# Mutating a nanobody against a Tissierellia DUF2007 protein

A glutamate on a helical face of the target, a DUF2007 domain-containing protein from a Tissierellia bacterium, lies where the CDR1 and CDR3 loops of our 124-residue nanobody meet. Acidic neighbours flank it on one side, and a hydrophobic strip runs along the other. All structures and outcomes here are computed, and none has been tested at the bench.

Target sequence: MGDSTQYIMKEHYCPHCFAPYKEELCPTCGTRGNLSTPEDPIYYMEADYFLSPRIEDFLKETGIPYLKKGELGAGLTTRIGFSFEHDHYFIPLKAYKDFEEELKLFRQAVKTQE

Starting nanobody: QVQLVESGGGLVQAGGSLRLSCAASRRISRIYAIAWFRQAPGKEREFVAKIRRRGGSTTYGDSVKGRFTISRDKGKNTVYLQMDSLKPEDTAVYYCAATPLPFDVTGPENFLYWGQGTQVTVSS

In silico complex, binder last:
Amino acid sequence: MGDSTQYIMKEHYCPHCFAPYKEELCPTCGTRGNLSTPEDPIYYMEADYFLSPRIEDFLKETGIPYLKKGELGAGLTTRIGFSFEHDHYFIPLKAYKDFEEELKLFRQAVKTQE
Amino acid sequence: QVQLVESGGGLVQAGGSLRLSCAASRRISRIYAIAWFRQAPGKEREFVAKIRRRGGSTTYGDSVKGRFTISRDKGKNTVYLQMDSLKPEDTAVYYCAATPLPFDVTGPENFLYWGQGTQVTVSS
Repeated sequence: MGDSTQYIMKEHYCPHCFAPYKEELCPTCGTRGNLSTPEDPIYYMEADYFLSPRIEDFLKETGIPYLKKGELGAGLTTRIGFSFEHDHYFIPLKAYKDFEEELKLFRQAVKTQE
Repeated sequence: QVQLVESGGGLVQAGGSLRLSCAASRRISRIYAIAWFRQAPGKEREFVAKIRRRGGSTTYGDSVKGRFTISRDKGKNTVYLQMDSLKPEDTAVYYCAATPLPFDVTGPENFLYWGQGTQVTVSS
């Protein structure tokens, strides 16, 4: 059945994985999420002290809205898996999709530079 | 999607000059830097020159330093490559490219948006 034409799948949001998905349950953690909204925070990447200014420069100059962990510390519920040694960046779902290619290129470029 | 259109290519005598233009349009706020690359037959794309959209800082490839100048108009949507003291070795298709990356990058894999290219031929 997979990718049949004219088939429209509703998209869900997992609040534990910070990711959209189309299955009934989140394929990563099994959570039954609600339908996604354009403002749902999508986990983008983590950054150490040296990378954080570069990712913020990229996001700000490109015009991509973001949230940084610690700026919303008390209000952001996350699983223990996030490291306090790094900053974590989240992007609203609408922007994540609109800037998908730019976001992928940045992540690849950082990985290449080690 | 960002669109880049090159113009100004052609045939020129060795020692001559030529000026290429690259007009950027659509979603230009995504552009951190604009660059020129060139590709001669049978060779890989070679970085020529780059200019940041903000601040206007420039970077040149070693083979063109002192002969080529990259610049932009005051609106920052059109970028120019002034090519002086042209040599037959400068014969190539010249491509305008742009990147959203705020890094000092010169590899073509780091450029997301590409023009279709303009031919430059330098005769002996």

Numbering is sequential along each chain, with no antibody scheme applied. The glutamate is target Glu102, and the strip includes target Phe58, Leu105, Phe106, Ala109 and Val110. Each round mutates the nanobody and compares the result with the working design, meaning the best one so far.

## Round 1

For p.Ser29Tyr + p.Leu101Gly, the predicted verdict is strongly destabilizing for binding. Binder Leu101, in CDR3, rests against target Leu105, Phe106 and Ala109, while Ser29, in CDR1, only grazes target Glu61 and Thr62. The variant has no reliable docked position. Glycine removes a hydrophobic side chain and loosens the loop, a plausible cause, though the bulky tyrosine could also contribute. Neither mutation is kept.

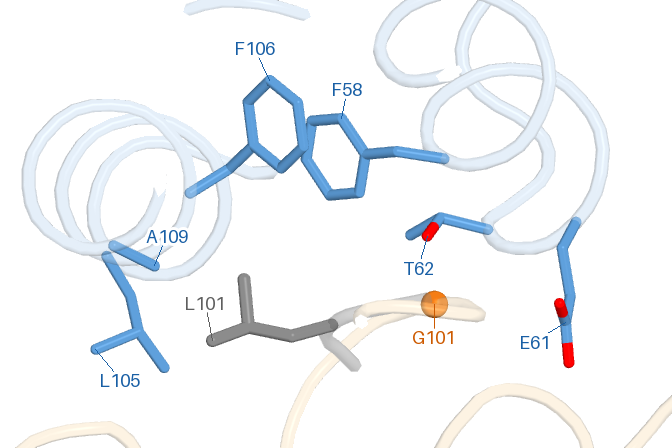
The p.Leu101Gly site near target Leu105, Phe106 and Ala109, with the old side chain in gray, the new one in orange and target residues in blue. Only one of the repeated predictions is pictured each time, with dashes for its possible hydrogen bonds; the discussion ignores those that don't recur across predictions.

## Round 2

The mutation p.Leu112Tyr is predicted to make a far worse binder. Leu112, in CDR3, lies against target Glu101 and Glu102, and with tyrosine there the complex cannot be modelled with confidence. Glutamates have nonpolar stems that a leucine can cover, and a longer, rigid ring may not fit the same space. Leucine stays.

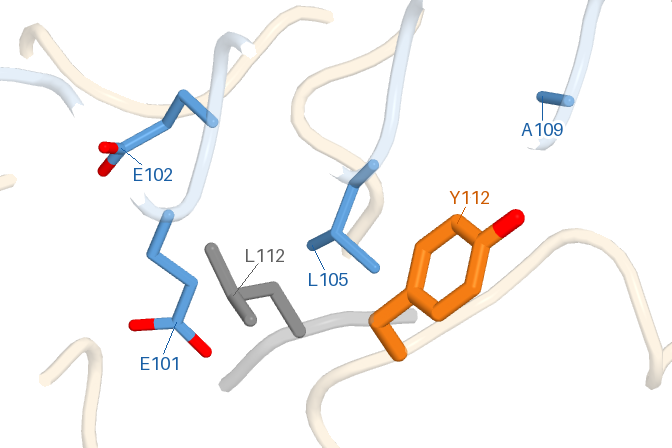
The p.Leu112Tyr site beside target Glu101 and Glu102.

## Round 3

Relative to the working design, p.Arg30Tyr is expected to bind far worse. Arg30, in CDR1, forms salt bridges with target Asp98 and Glu102, hydrogen bonds to the Asp98 backbone and leans on target Phe99. Tyrosine offers bulk but no positive charge, and the variant finds no convincing placement. This acidic corner seems to need arginine's reach and charge, so Arg30 remains.

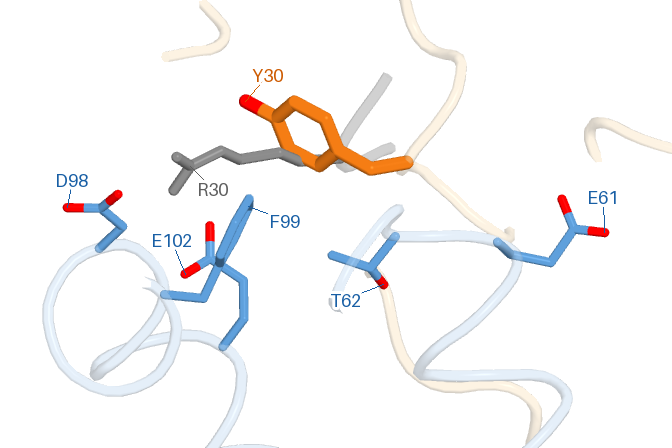
The p.Arg30Tyr site with target Asp98, Phe99 and Glu102.

## Round 4

The pair p.Leu101Val + p.Leu112Arg is computed to be heavily destabilizing for binding, and is dropped. The leucines' contacts with the hydrophobic strip and with target Glu101 and Glu102 give way to an uncertain binding mode. Valine may be too short to reach the strip. Arginine looks sensible beside glutamates, but it either fails to help or cannot offset the valine.

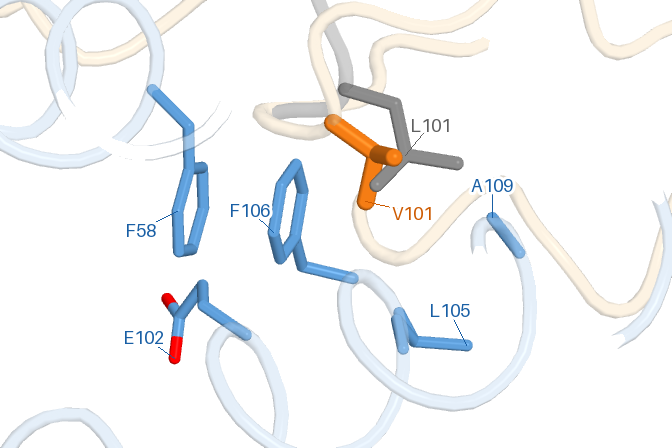
The p.Leu101Val site facing target Leu105, Phe106 and Ala109.

## Round 5

With p.Pro102Asp + p.Leu112Lys, the prediction is a much worse binder. Binder Pro102, in CDR3, sits against target Phe58 and Phe106, and the variant yields no trustworthy complex. Aspartate would bring a negative charge next to those rings and near target Asp57, while lysine replaces the leucine covering the glutamates. Either could be costly, and both are discarded.

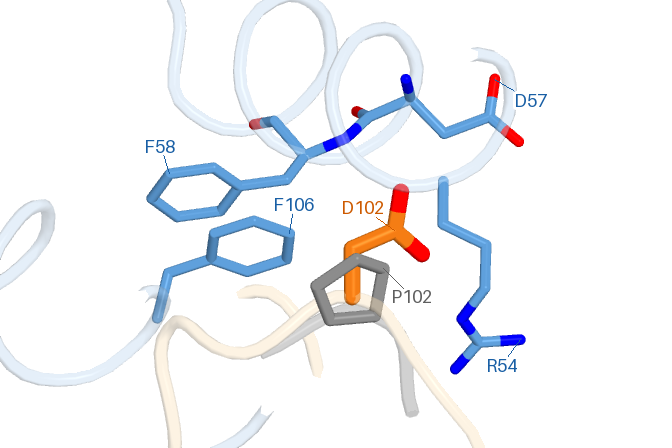
The p.Pro102Asp site among target Arg54, Asp57, Phe58 and Phe106.

## Round 6

Compared with the working design, p.Asn110Tyr is predicted to bind better. Binder Asn110, in CDR3, only brushes target Leu105 and Ala109, whereas tyrosine settles against Ala109. An alanine leaves room on a helix surface for a broad ring, so the gain plausibly comes from covering more nonpolar surface. Tyr110 joins the working design.

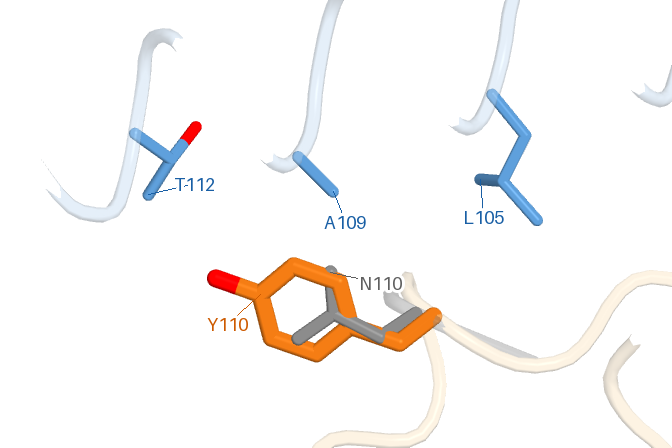
The p.Asn110Tyr site near target Leu105, Ala109 and Thr112.

## Round 7

The modelled verdict on p.Arg30Asn + p.Tyr113His is sharply destabilizing for binding. Both original residues engage target Glu102: Arg30 through a salt bridge, and Tyr113, in CDR3, through a hydrogen bond and close contact. No dependable arrangement emerges once they are replaced. Losing Arg30 could be enough, judging by round 3, so the histidine's effect is unknown. Neither is carried forward.

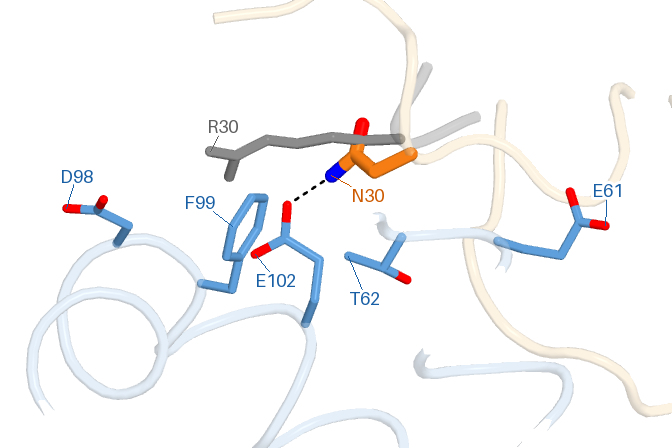
The p.Arg30Asn site with target Thr62, Asp98, Phe99 and Glu102.

## Round 8

The combination p.Arg54Tyr + p.Thr99Ser is expected to be a far worse binder, and is set aside. Binder Arg54, in CDR2, forms a salt bridge with target Glu61, while binder Thr99, in CDR3, has only glancing contact with target Leu105. The variant's placement is unresolved. Tyrosine cannot supply the charge pairing, but the serine might also disturb the base of CDR3.

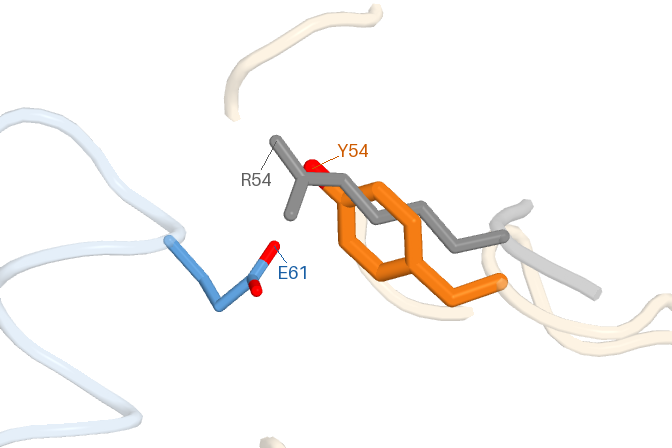
The p.Arg54Tyr site and target Glu61, with the variant laid onto the earlier design's pose.

## Round 9

Against the working design, p.Leu101Lys is predicted to bind much worse. Leucine's contacts with target Leu105 and Phe106 are replaced by no credible docking at all. This mutation stands alone, so it speaks directly about the position: the strip apparently wants a fitted hydrophobic side chain, and offers little to compensate for burying a charge. Leu101 is retained.

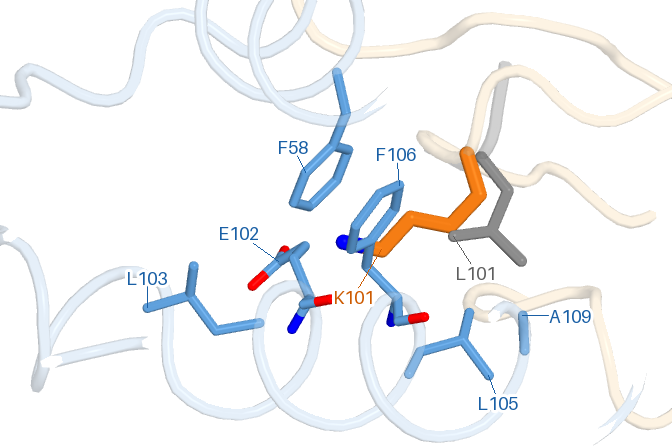
The p.Leu101Lys site near target Leu105 and Phe106, with the variant laid onto the earlier design's pose.

## Round 10

For p.Ile34Val + p.Phe103Leu, the computed verdict is stabilizing for binding. Binder Phe103, in CDR3, lies against target Arg54, Phe106, Ala109 and Val110, whereas leucine makes only light contact with target Arg54, Ala109, Val110 and Gln113. Position 34, in CDR1, has no steady target contact with either residue. The contacts do not explain the gain, and neither mutation can take sole credit. Both enter the working design.

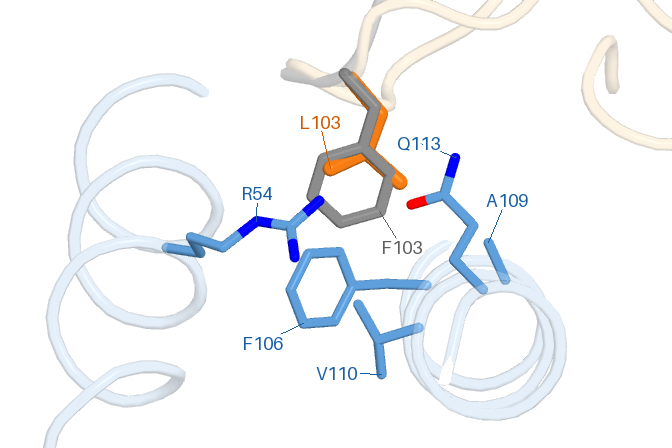
The p.Phe103Leu site with target Arg54, Phe106, Ala109, Val110 and Gln113.

## Round 11

The pair p.Pro100Ile + p.Tyr110Phe gives what is predicted to be a much worse binder. Binder Pro100, in CDR3, nestles against target Glu102 and Leu105, and Tyr110 covers target Ala109. The variant cannot be placed reliably. Isoleucine adds bulk and removes proline's backbone restraint, which may reshape the loop, but the lost tyrosine hydroxyl cannot be ruled out. Both mutations are dropped.

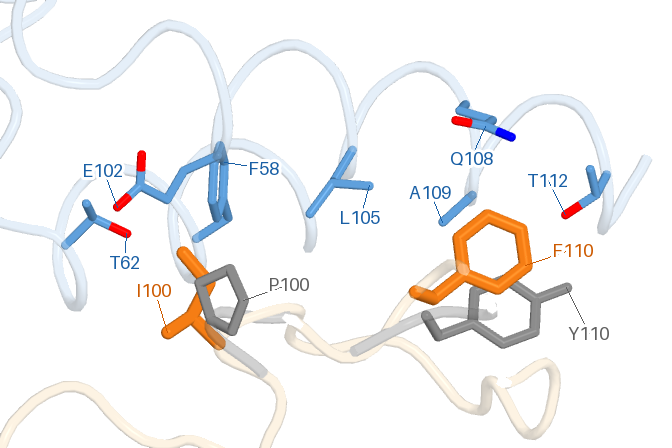
The p.Pro100Ile + p.Tyr110Phe sites along target Glu102, Leu105 and Ala109.

## Round 12

Relative to the working design, p.Pro102Asn is expected to bind better. At this stage proline touches target Asp57 and Phe58. Asparagine keeps the Phe58 contact and adds a hydrogen bond to the backbone of target Arg54, the likely source of the gain. Unlike the aspartate in round 5, it is neutral and can donate hydrogen bonds, although that round's second mutation clouds the comparison. Asn102 is carried forward.

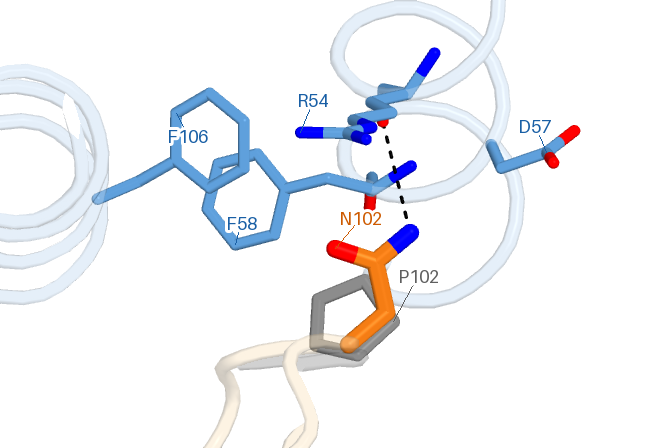
The p.Pro102Asn site beside target Arg54, Asp57 and Phe58.

## Round 13

The change p.Leu101Phe + p.Asp104Asn is modelled as strongly destabilizing for binding. The nanobody docks differently: position 101 leaves target Leu105 and Phe106 for target Pro41, Tyr66, Leu67, Phe90, Ile91 and Pro92. Binder position 104, in CDR3, loses its faint contact with target Gln113. The ring may be too large for the original site, though the asparagine could share the blame. Extensive contacts elsewhere do not make a better design, and the variant is discarded.

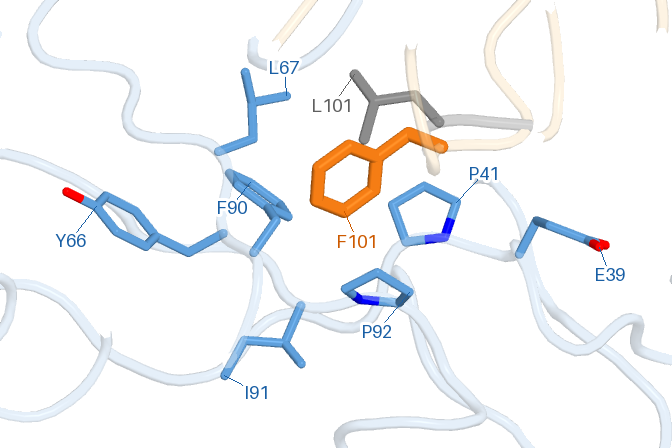
The p.Leu101Phe site among target Pro41, Tyr66, Leu67, Phe90, Ile91 and Pro92, with the old binder laid onto the new pose.

## Round 14

With p.Arg54Asn + p.Tyr110Asn, we get a far worse predicted binder. Binder Arg54, only marginally touching target Glu61 here, becomes an asparagine with no steady contact. Position 110 goes from resting on target Ala109 to skimming Leu105 and Ala109. That undoes round 6 and probably explains part of the loss, while removing the charge near Glu61 may add to it. The working design is unchanged.

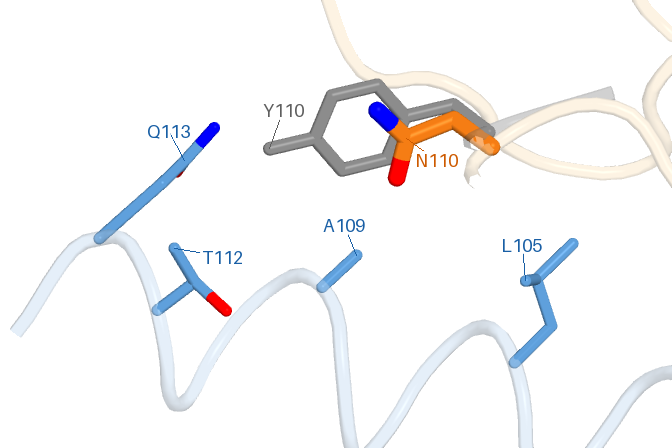
The p.Tyr110Asn site near target Leu105 and Ala109.

## Round 15

Compared with the working design, p.Gly55Ser + p.Leu103Phe is predicted to bind better. Leu103 by now rests only on target Ala109, while the restored phenylalanine reaches target Arg54, Phe106, Ala109, Val110 and Gln113. Binder Arg30 also gains contact with target Thr62 and Glu102. Position 55, in CDR2, has no steady target contact before or after.

Fuller coverage by the ring is a tempting explanation, but round 10 improved with the opposite swap. The surrounding sequence or the partner mutations may decide the matter. Both mutations are kept.

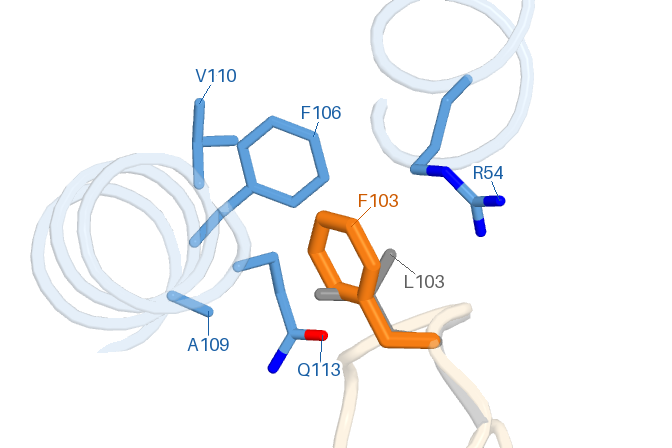
The p.Leu103Phe site with target Arg54, Phe106, Ala109, Val110 and Gln113.

## Round 16

For p.Arg54Ser, the predicted verdict is destabilizing for binding. Binder Arg54 lies against target Glu61 and forms a salt bridge with it, whereas serine makes no lasting contact. With nothing else changed, the lost pairing is the likely cause, consistent with rounds 8 and 14. The penalty is milder than for replacing Arg30 in round 3, but the arginine stays.

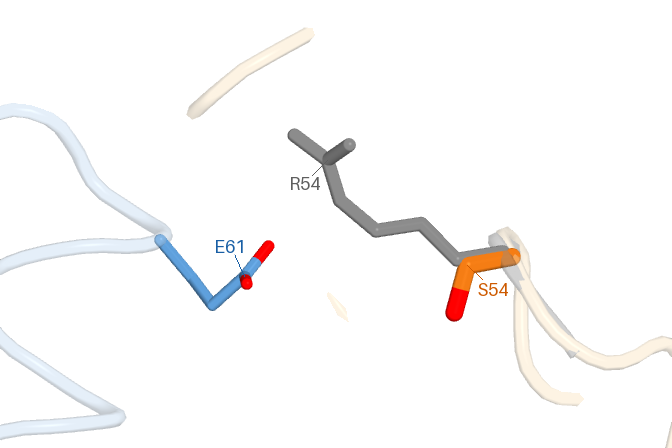
The p.Arg54Ser site opposite target Glu61.

## Round 17

The pair p.Ser29Leu + p.Leu112Tyr is computed to be a far worse binder, and is not kept. Ser29 only grazes target Glu61 and Thr62, while Leu112 still covers target Glu101 and Glu102. The variant has no well-defined docking. Tyr112 already fared badly alone in round 2, so this says little about leucine at position 29.

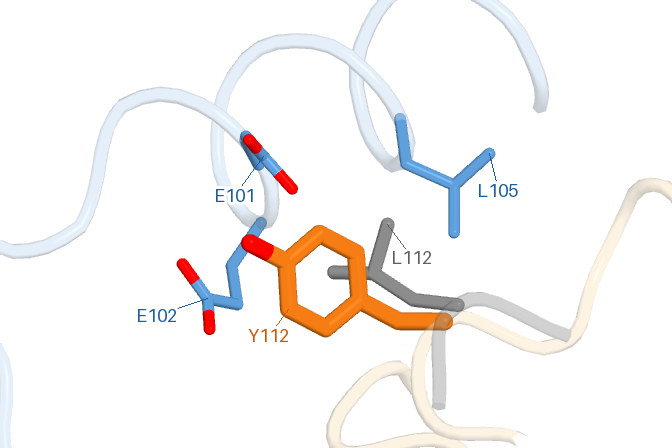
The p.Leu112Tyr site by target Glu101, Glu102 and Leu105, with the variant laid onto the earlier design's pose.

## What the target wants

The best design comes from round 15 and carries p.Ile34Val + p.Gly55Ser + p.Pro102Asn + p.Asn110Tyr. It is predicted to bind far better than the start, with a confidently modelled interface.

Final nanobody: QVQLVESGGGLVQAGGSLRLSCAASRRISRIYAVAWFRQAPGKEREFVAKIRRRSGSTTYGDSVKGRFTISRDKGKNTVYLQMDSLKPEDTAVYYCAATPLNFDVTGPEYFLYWGQGTQVTVSS

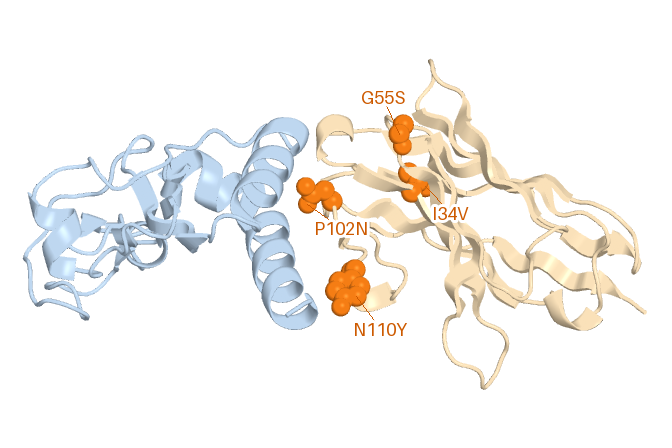
The whole final complex, with the target in pale blue, the binder in pale orange and side chains that differ from the start as orange spheres.

The predictions favor long, positive side chains facing the acidic residues: binder Arg30 for target Asp98 and Glu102, and binder Arg54 for target Glu61. Binder Tyr113 also hydrogen bonds to Glu102, and Arg27 pairs with Asp98, though neither was tested alone.

Along the hydrophobic strip, they favor binder Leu101 on target Leu105 and Phe106, with Pro100 beside it and Tyr110 over target Ala109. Position 103 accepts phenylalanine or leucine depending on context, with the ring making broader contact. At binder position 102, a neutral asparagine can touch target Phe58 while hydrogen bonding to the backbone of target Arg54. Binder Val34 and Ser55 make no steady contact, and their individual value is unknown.

The predictions argue against removing the arginines at 30 and 54 or replacing Leu101 or Leu112. Every variant that altered either leucine fared far worse, including those with a positive residue at 112, so nearby glutamates alone are a poor reason to add charge.